Editing a nanobody against a Coa1 family protein

The target is a cytochrome c oxidase assembly factor Coa1 family protein from Empedobacter stercoris, possibly just one domain of it. The site is a surface of beta strands and adjoining loops, mixing hydrophobic, polar and charged side chains.

Target sequence: MNRLTSNSDVMKHAMNIINHNPEIRQKLGTDIETDGMYIGNISISNNKGEANITVPIKGTKGTGSAIIVGKKEFDKWIYEKIAVQIDETGEVIQIEKVKE

Starting nanobody (VHH): EVQLVESGGGLVQPGGSLRLSCAASGRSISDYNTAWFRQAPGQEREFVAGILSLIDNTLYADSVRGRFTNSRDNSKNTLYLQMNSLRAEDTAVYYCAAARPGGLRGFYRAEKYDYWGQGTLVTVSS

Predicted starting complex, target first:
């Protein structure tokens, strides 16, 4: 339960941020969802964790990939990078990340 | 057109270290997604580590995470793979590969890479 919930929380958080980003919505449209399994690593051991993953995404206007990098410290995820690369153009849209 | 040449392979004892280099020419390596693949006899080429150029993000296969460090020196147009704590199962021909930074879908797959070096052999044996 905890690992599934933790993985869902990371993905759910990232997809929420992506779907509310105006620039990404211009490129991929609305209803942006994962379009396959993530590749990379999500690991949680004791009070620490790390995520460094890439996952395909699609929206109503196009497709791309989400890149999520973060660390879990003291039971809190801190995201160092959340970005989207647009398949059609290769353009990378960096979402403003939370420092600390 | 980027050209890639690997070097630094050799024979090493288990637990030892090697540093592989991939010298690029023709184009700047920073314009490409790059990866190291390896191939043991009778096996398919296997993703080892990669650098996603536009986001400057490095990813590792589970089997090498924590032991290998993939890096890039743009001023020398060269990729490096530092391999520590080597094991017998790391024995393989190691290849450097590059792809234009388009879609990231399937970047772990060898068929996504357009440019390849000739490979350098790493043998881990006592």
């Amino acid at each position: 339960m905890n690992r599934l919930t933790s993985n869902s929380d990371v993905m759910k958080h990232a997809m929420n941020i992506i779907n509310h980003n105006p620039e990404i919505r211009q490129k991929l449209g609305t209803d942006i969802e994962t379009d396959g399994m993530y590749i990379g690593n999500i690991s949680i051991s004791n009070n620490k964790g790390e995520a460094n993953i890439t996952v395909p995404i699609k929206g109503t206007k196009g497709t791309g990939s989400a890149i999520i990098v973060g660390k879990k410290e003291f039971d809190k995820w801190i995201y160092e990078k959340i970005a989207v690369q647009i398949d059609e153009t290769g353009e990378v849209i960096q979402i403003e990340k939370v420092k600390e | 057109e980027v050209q890639l040449v690997e070097s630094g392979g050799g024979l090493v004892q288990p637990g030892g270290s090697l540093r592989l280099s991939c010298a690029a020419s023709g184009r700047s390596i920073s314009d490409y997604n790059t990866a190291w693949f390896r191939q043991a006899p009778g096996q398919e080429r296997e993703f080892v580590a990669g650098i996603l150029s536009l986001i400057d993000n490095t990813l590792y296969a589970d089997s090498v995470r924590g032991r290998f460090t993939n890096s890039r020196d743009n001023s020398k147009n060269t990729l490096y793979l530092q391999m520590n704590s080597l094991r017998a199962e790391d024995t393989a021909v190691y290849y450097c590969a590059a792809a234009r930074p388009g879609g990231l879908r399937g970047f772990y797959r060898a068929e996504k890479y357009d440019y390849w070096g000739q490979g350098t052999l790493v043998t881990v044996s006592s």

Nothing here is measured: every structure and outcome comes from a prediction model. Numbering runs sequentially along each chain, with no antibody scheme. Edits are always in the nanobody, and each design is built on and compared with the template, meaning the best design so far.

1. R105Q+Y108V changes CDR3. R105 forms salt bridges with target D35 and D87, lies against P56 and hydrogen-bonds to the I57 backbone. Y108 rests on target I39 and bonds to the G40 backbone. The pair is predicted to impair binding, and the model finds no convincing placement. Losing the charge may be responsible, but the edits cannot be separated here.

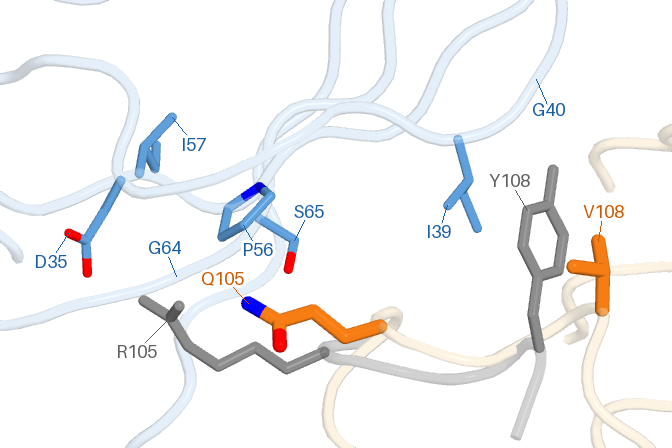
R105Q+Y108V near target D35, I39 and P56, with old side chains gray, new ones orange and target residues blue. Only one of the repeated predictions is pictured each time, with dashes for its possible hydrogen bonds; the text goes by what most predictions agree on, which may be fewer bonds.

2. L54V+I55L moves to CDR2, where both old residues touch target V92, and I55 also meets target I67 and bonds to K81 through its backbone. This is predicted to be harmless. V54 reaches target I67 and V92, while L55 leans on K81 and keeps the bond. These similar greasy side chains apparently redistribute the work, and the template stays.

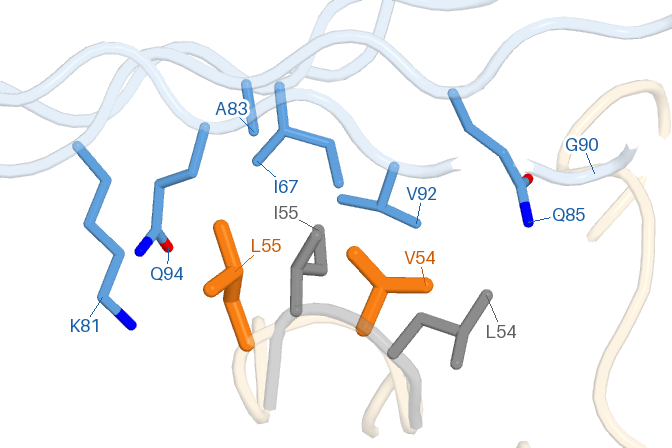
L54V+I55L beside target I67, K81 and V92.

3. L54V+T58L replaces the leucine on target V92 and a threonine whose backbone bonds to target N52. Predicted binding is about unchanged. Both contacts survive, although nanobody I55 leaves target V92 and L104 leaves target T54. A main-chain bond need not depend on the side chain, which probably explains the tolerance at 58.

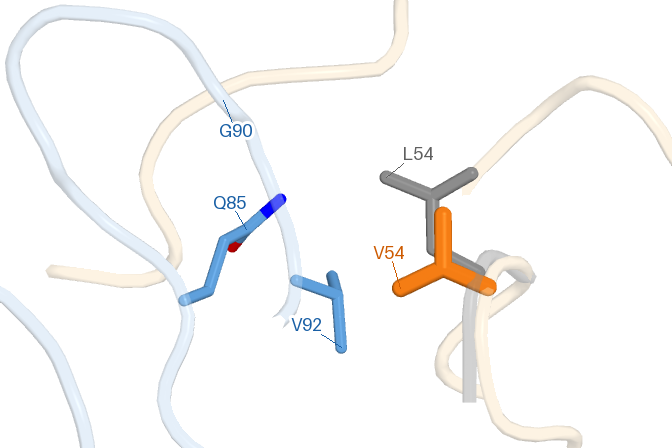
L54V with target Q85, G90 and V92.

4. I55L+R105H+Y108S alters the isoleucine on target I67 and V92, the arginine bridging D35 and D87, and the tyrosine on I39. The design underperforms in silico, with no reliable docking. Histidine is short and mostly neutral, so it is probably a poor substitute between acids, though the other edits may contribute.

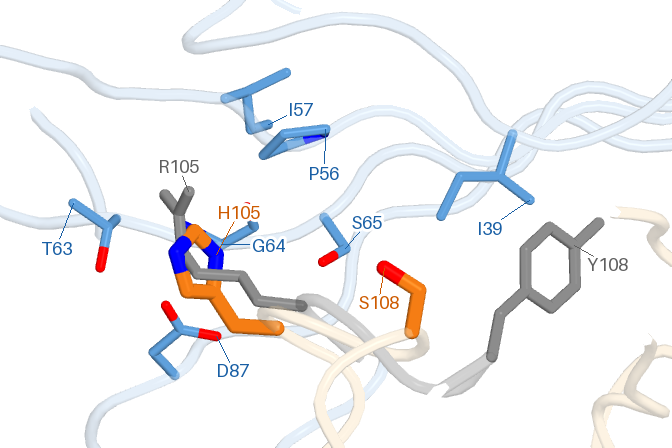
R105H+Y108S near target I39, P56 and D87.

5. N57S+G102D+Y108T edits residues that hydrogen-bond to target N52, Q85 and G40, respectively. By the model, it is less likely to bind, and its position is uncertain. The aspartate could be repelled by the acidic loop around target D87, but no single edit can be blamed.

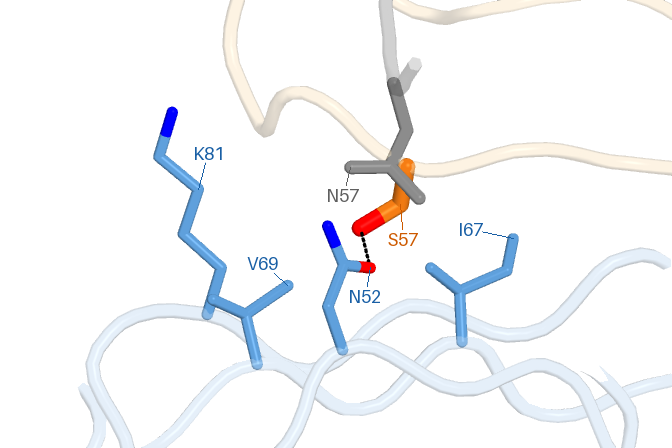
N57S beside target N52, I67 and K81.

6. L104I changes a CDR3 leucine lying across target T54, S65, I67 and Q85. The edit is predicted to be harmless. Isoleucine covers the same residues and adds a backbone bond to Q85. The patch seems to accept either shape, and the template keeps leucine.

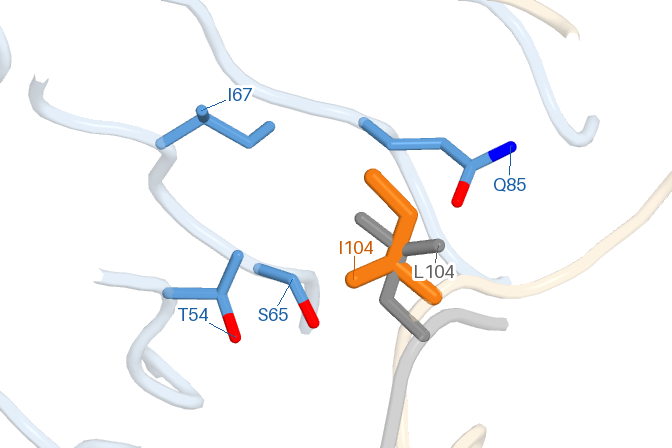
L104I over target T54, S65, I67 and Q85.

7. L59F+G102R+L104I combines that swap with edits to the leucine against target N52 and the glycine bonded to target Q85. It performs about like the template in silico. F59 meets target I39 and G40, R102 only grazes D87, and I104 shifts toward target I39, V55 and P56. Nanobody I55 loses its bond to target K81, so gains and losses may cancel.

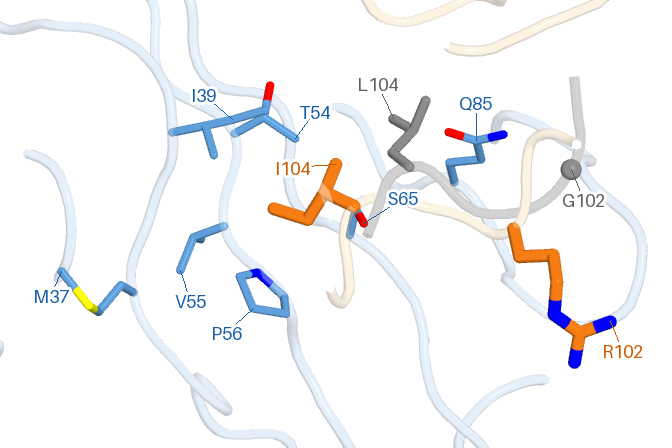
L104I+G102R with target I39, T54, P56 and Q85.

8. L52R+G102P+R105L replaces a leucine that just brushes target T54, the glycine bonded to Q85, and the arginine between D35 and D87. The result is predicted to bind worse, and no dependable complex emerges. Leucine cannot form salt bridges and proline restricts the loop, so there are several plausible causes.

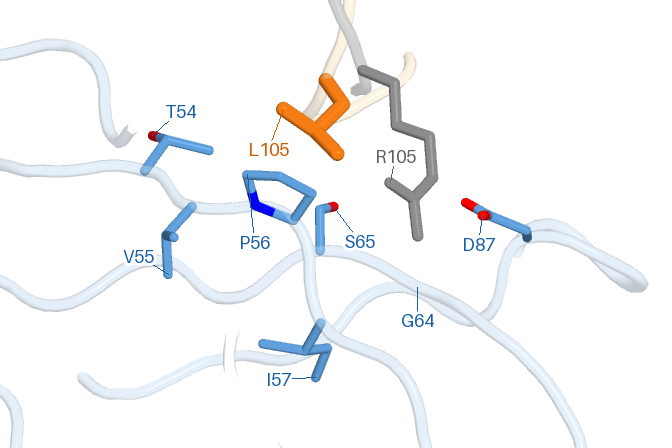
R105L near target P56, I57 and D87.

9. L59R+Y108G removes the leucine against target N52 and the ring on target I39. The combination is predicted to be harmful, leaving the binding mode unresolved. A charge at 59 may be unwelcome, or glycine may loosen CDR3; this design cannot tell us which.

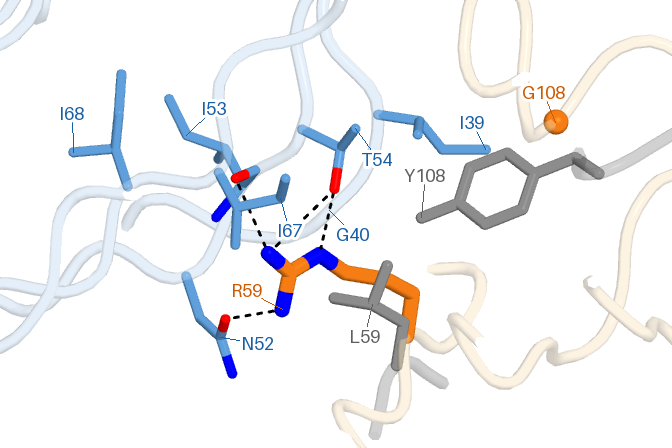
L59R+Y108G near target I39, G40 and N52.

10. R105N changes only the arginine that links target D35, D87 and the I57 backbone. It underperforms in silico, and the model cannot place the nanobody with confidence. This time the effect belongs to one position. Asparagine can donate hydrogen bonds, but presumably lacks the reach and charge to join the acids.

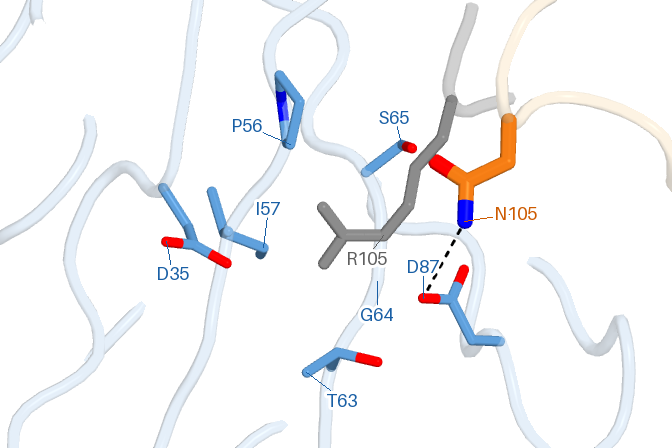
R105N with target D35, I57 and D87.

11. G102K+G103R replaces adjacent CDR3 glycines: G102 bonds to target Q85 through its backbone, and G103 skims Q85 and D87. The pair is predicted to improve binding and becomes the template. R103 lies against target D87, while K102 only brushes Q85 and G90, and R105 loses its contact with P56. Extra positive charge probably suits this acidic loop, though the credit is shared.

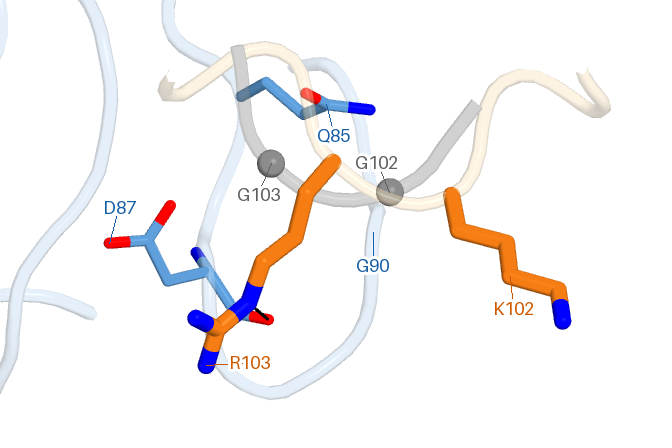
G102K+G103R beside target Q85, D87 and G90.

12. R105P replaces an arginine that now bonds to the backbones of target I57 and G64 as well as bridging D35 and D87. The design is far less likely to bind, by the model, and has no trustworthy placement. Proline removes the charge and the backbone NH, and may distort the loop too.

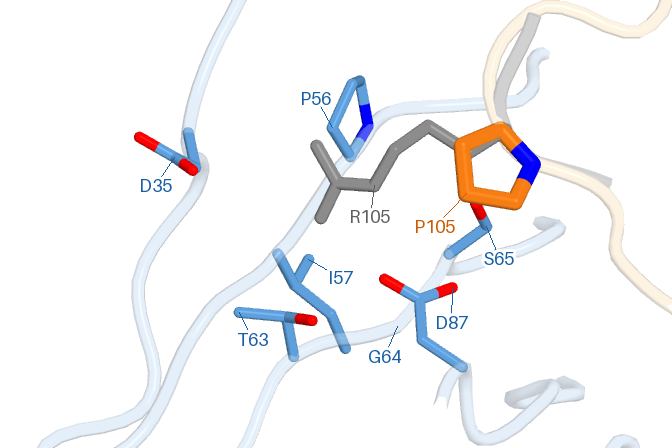
R105P near target D35, I57, G64 and D87.

13. L104S shrinks the leucine covering target T54, S65, I67 and Q85, whose backbone now also bonds to Q85. It is predicted to bind much better and becomes the template. Serine gives up the packing, keeps the backbone bond and adds a side-chain bond to Q85, while R105 settles against target D87. That polar contact may help, but it does not clearly explain so large a gain.

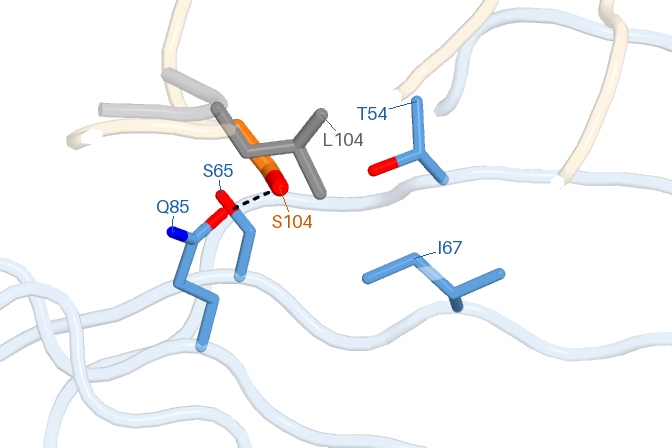
L104S with target T54, S65, I67 and Q85.

14. R103Y swaps an arginine that rests against target D87 and hydrogen-bonds to its backbone. The edit is predicted to be harmful. Tyrosine still touches D87 but loses the bond, and a new contact between nanobody K102 and target T89 does not compensate. Charge and hydrogen bonding seem to matter more than bulk here.

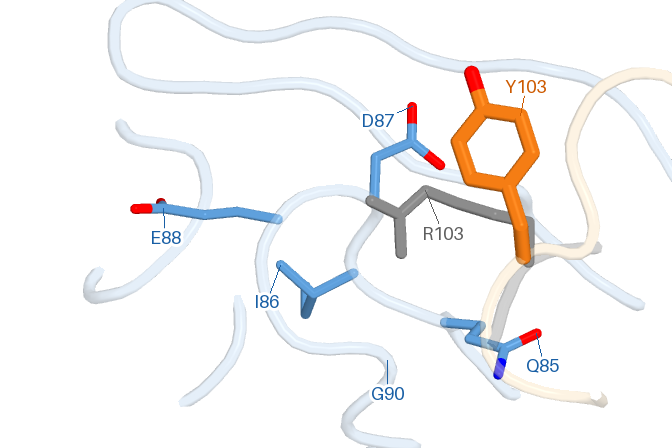
R103Y beside target Q85, D87 and E88.

15. I55V+N57Q+R105V edits the isoleucine on target I67, K81 and V92, the asparagine bonded to target N52, and the arginine bridging D35 and D87. Predicted binding is much worse, with no credible docked arrangement. Given the single edits at 105, valine there is the leading suspect, although the CDR2 edits may add to the damage.

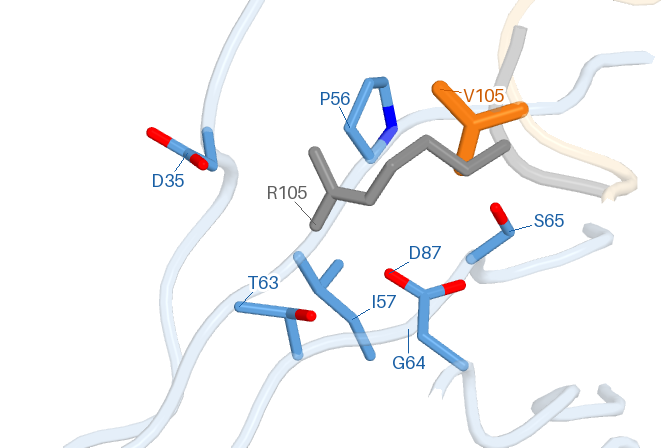
R105V near target D35, P56 and D87.

16. L54I reshapes the leucine touching target V92. It is predicted to impair binding. Isoleucine still reaches V92, and a few contacts appear elsewhere, but nanobody N57 leaves target I67, P101 loses its bond to target Q85, and R103 slips off target D87. Branching alone is a weak explanation, since valine is tolerated in designs 2 and 3; a small shift of the whole interface seems likelier.

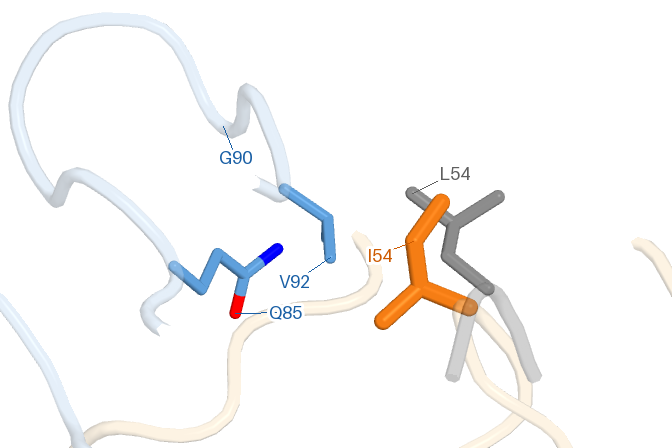
L54I with target Q85, G90 and V92.

17. Y108D replaces the tyrosine, whose only listed partner at this stage is target I39. The design outperforms the template in silico and takes its place. Aspartate also touches I39, so the contacts do not explain the gain. The ring is evidently dispensable in this background, a reason not to blame its loss for the earlier combined results.

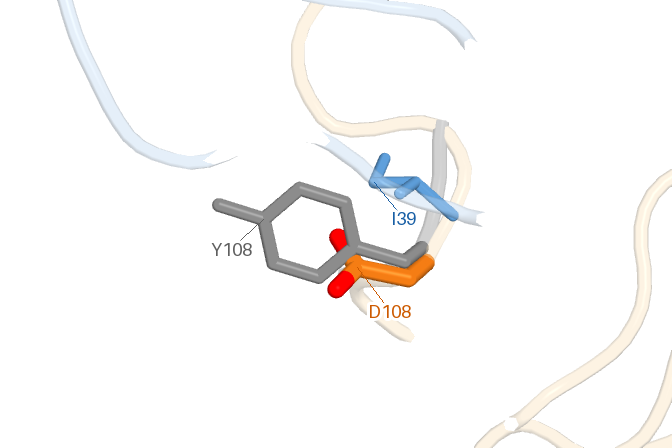
Y108D next to target I39.

18. L52I+L54R+S104I changes a leucine grazing target I67, the leucine on V92, and the serine bonded to Q85. It is more likely to bind, by the model, and becomes the template. I52 remains peripheral. R54 lies along target G90 and V92 and bonds to the G90 backbone, while I104 trades serine's bonds for packing against target S65, I67 and Q85. Nanobody I55 gains target A83, and K102 bonds to the target E88 backbone. Arginine's long stem and polar tip plausibly suit this edge, but none of these edits is tested alone in this template.

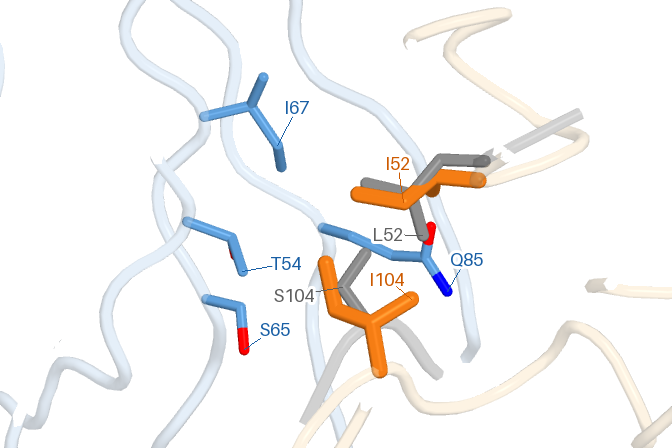
L52I+S104I near target T54, S65, I67 and Q85.

Design 18 is the best overall, predicted to bind much better than the start and with a confidently modelled interface. Its net edits are L52I+L54R+G102K+G103R+L104I+Y108D.

Final sequence: EVQLVESGGGLVQPGGSLRLSCAASGRSISDYNTAWFRQAPGQEREFVAGIISRIDNTLYADSVRGRFTNSRDNSKNTLYLQMNSLRAEDTAVYYCAAARPKRIRGFDRAEKYDYWGQGTLVTVSS

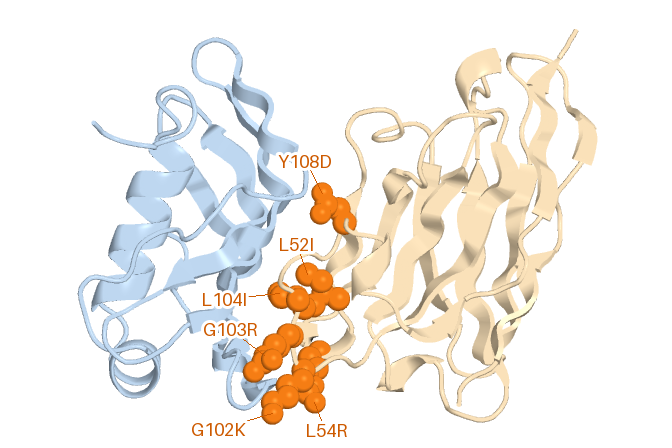
The final complex, with the target pale blue, the nanobody pale orange and side chains that differ from the start as orange spheres.

For this target, the predictions favor a positively charged CDR3 facing the acidic loops. Keep nanobody R105 between target D35 and D87, since every design replacing it fares worse. Prefer arginine to tyrosine at 103; lysine at 102 is supported only alongside that arginine. Position 104, beside target Q85, depends on context: serine gives a large predicted gain alone, yet isoleucine serves in the best combination. At 108, aspartate is favored over tyrosine.

In CDR2, the predictions favor an aliphatic residue at 55 over target I67, A83 and V92, with a backbone bond to K81, and retain the bonds from nanobody N57 and T58 to target N52. The nanobody framework adds contacts to target N41 and a salt bridge from its R65 to target E50. At 54, the best design uses arginine to reach the target G90 backbone. Avoid isoleucine there and, above all, short or uncharged residues at 105.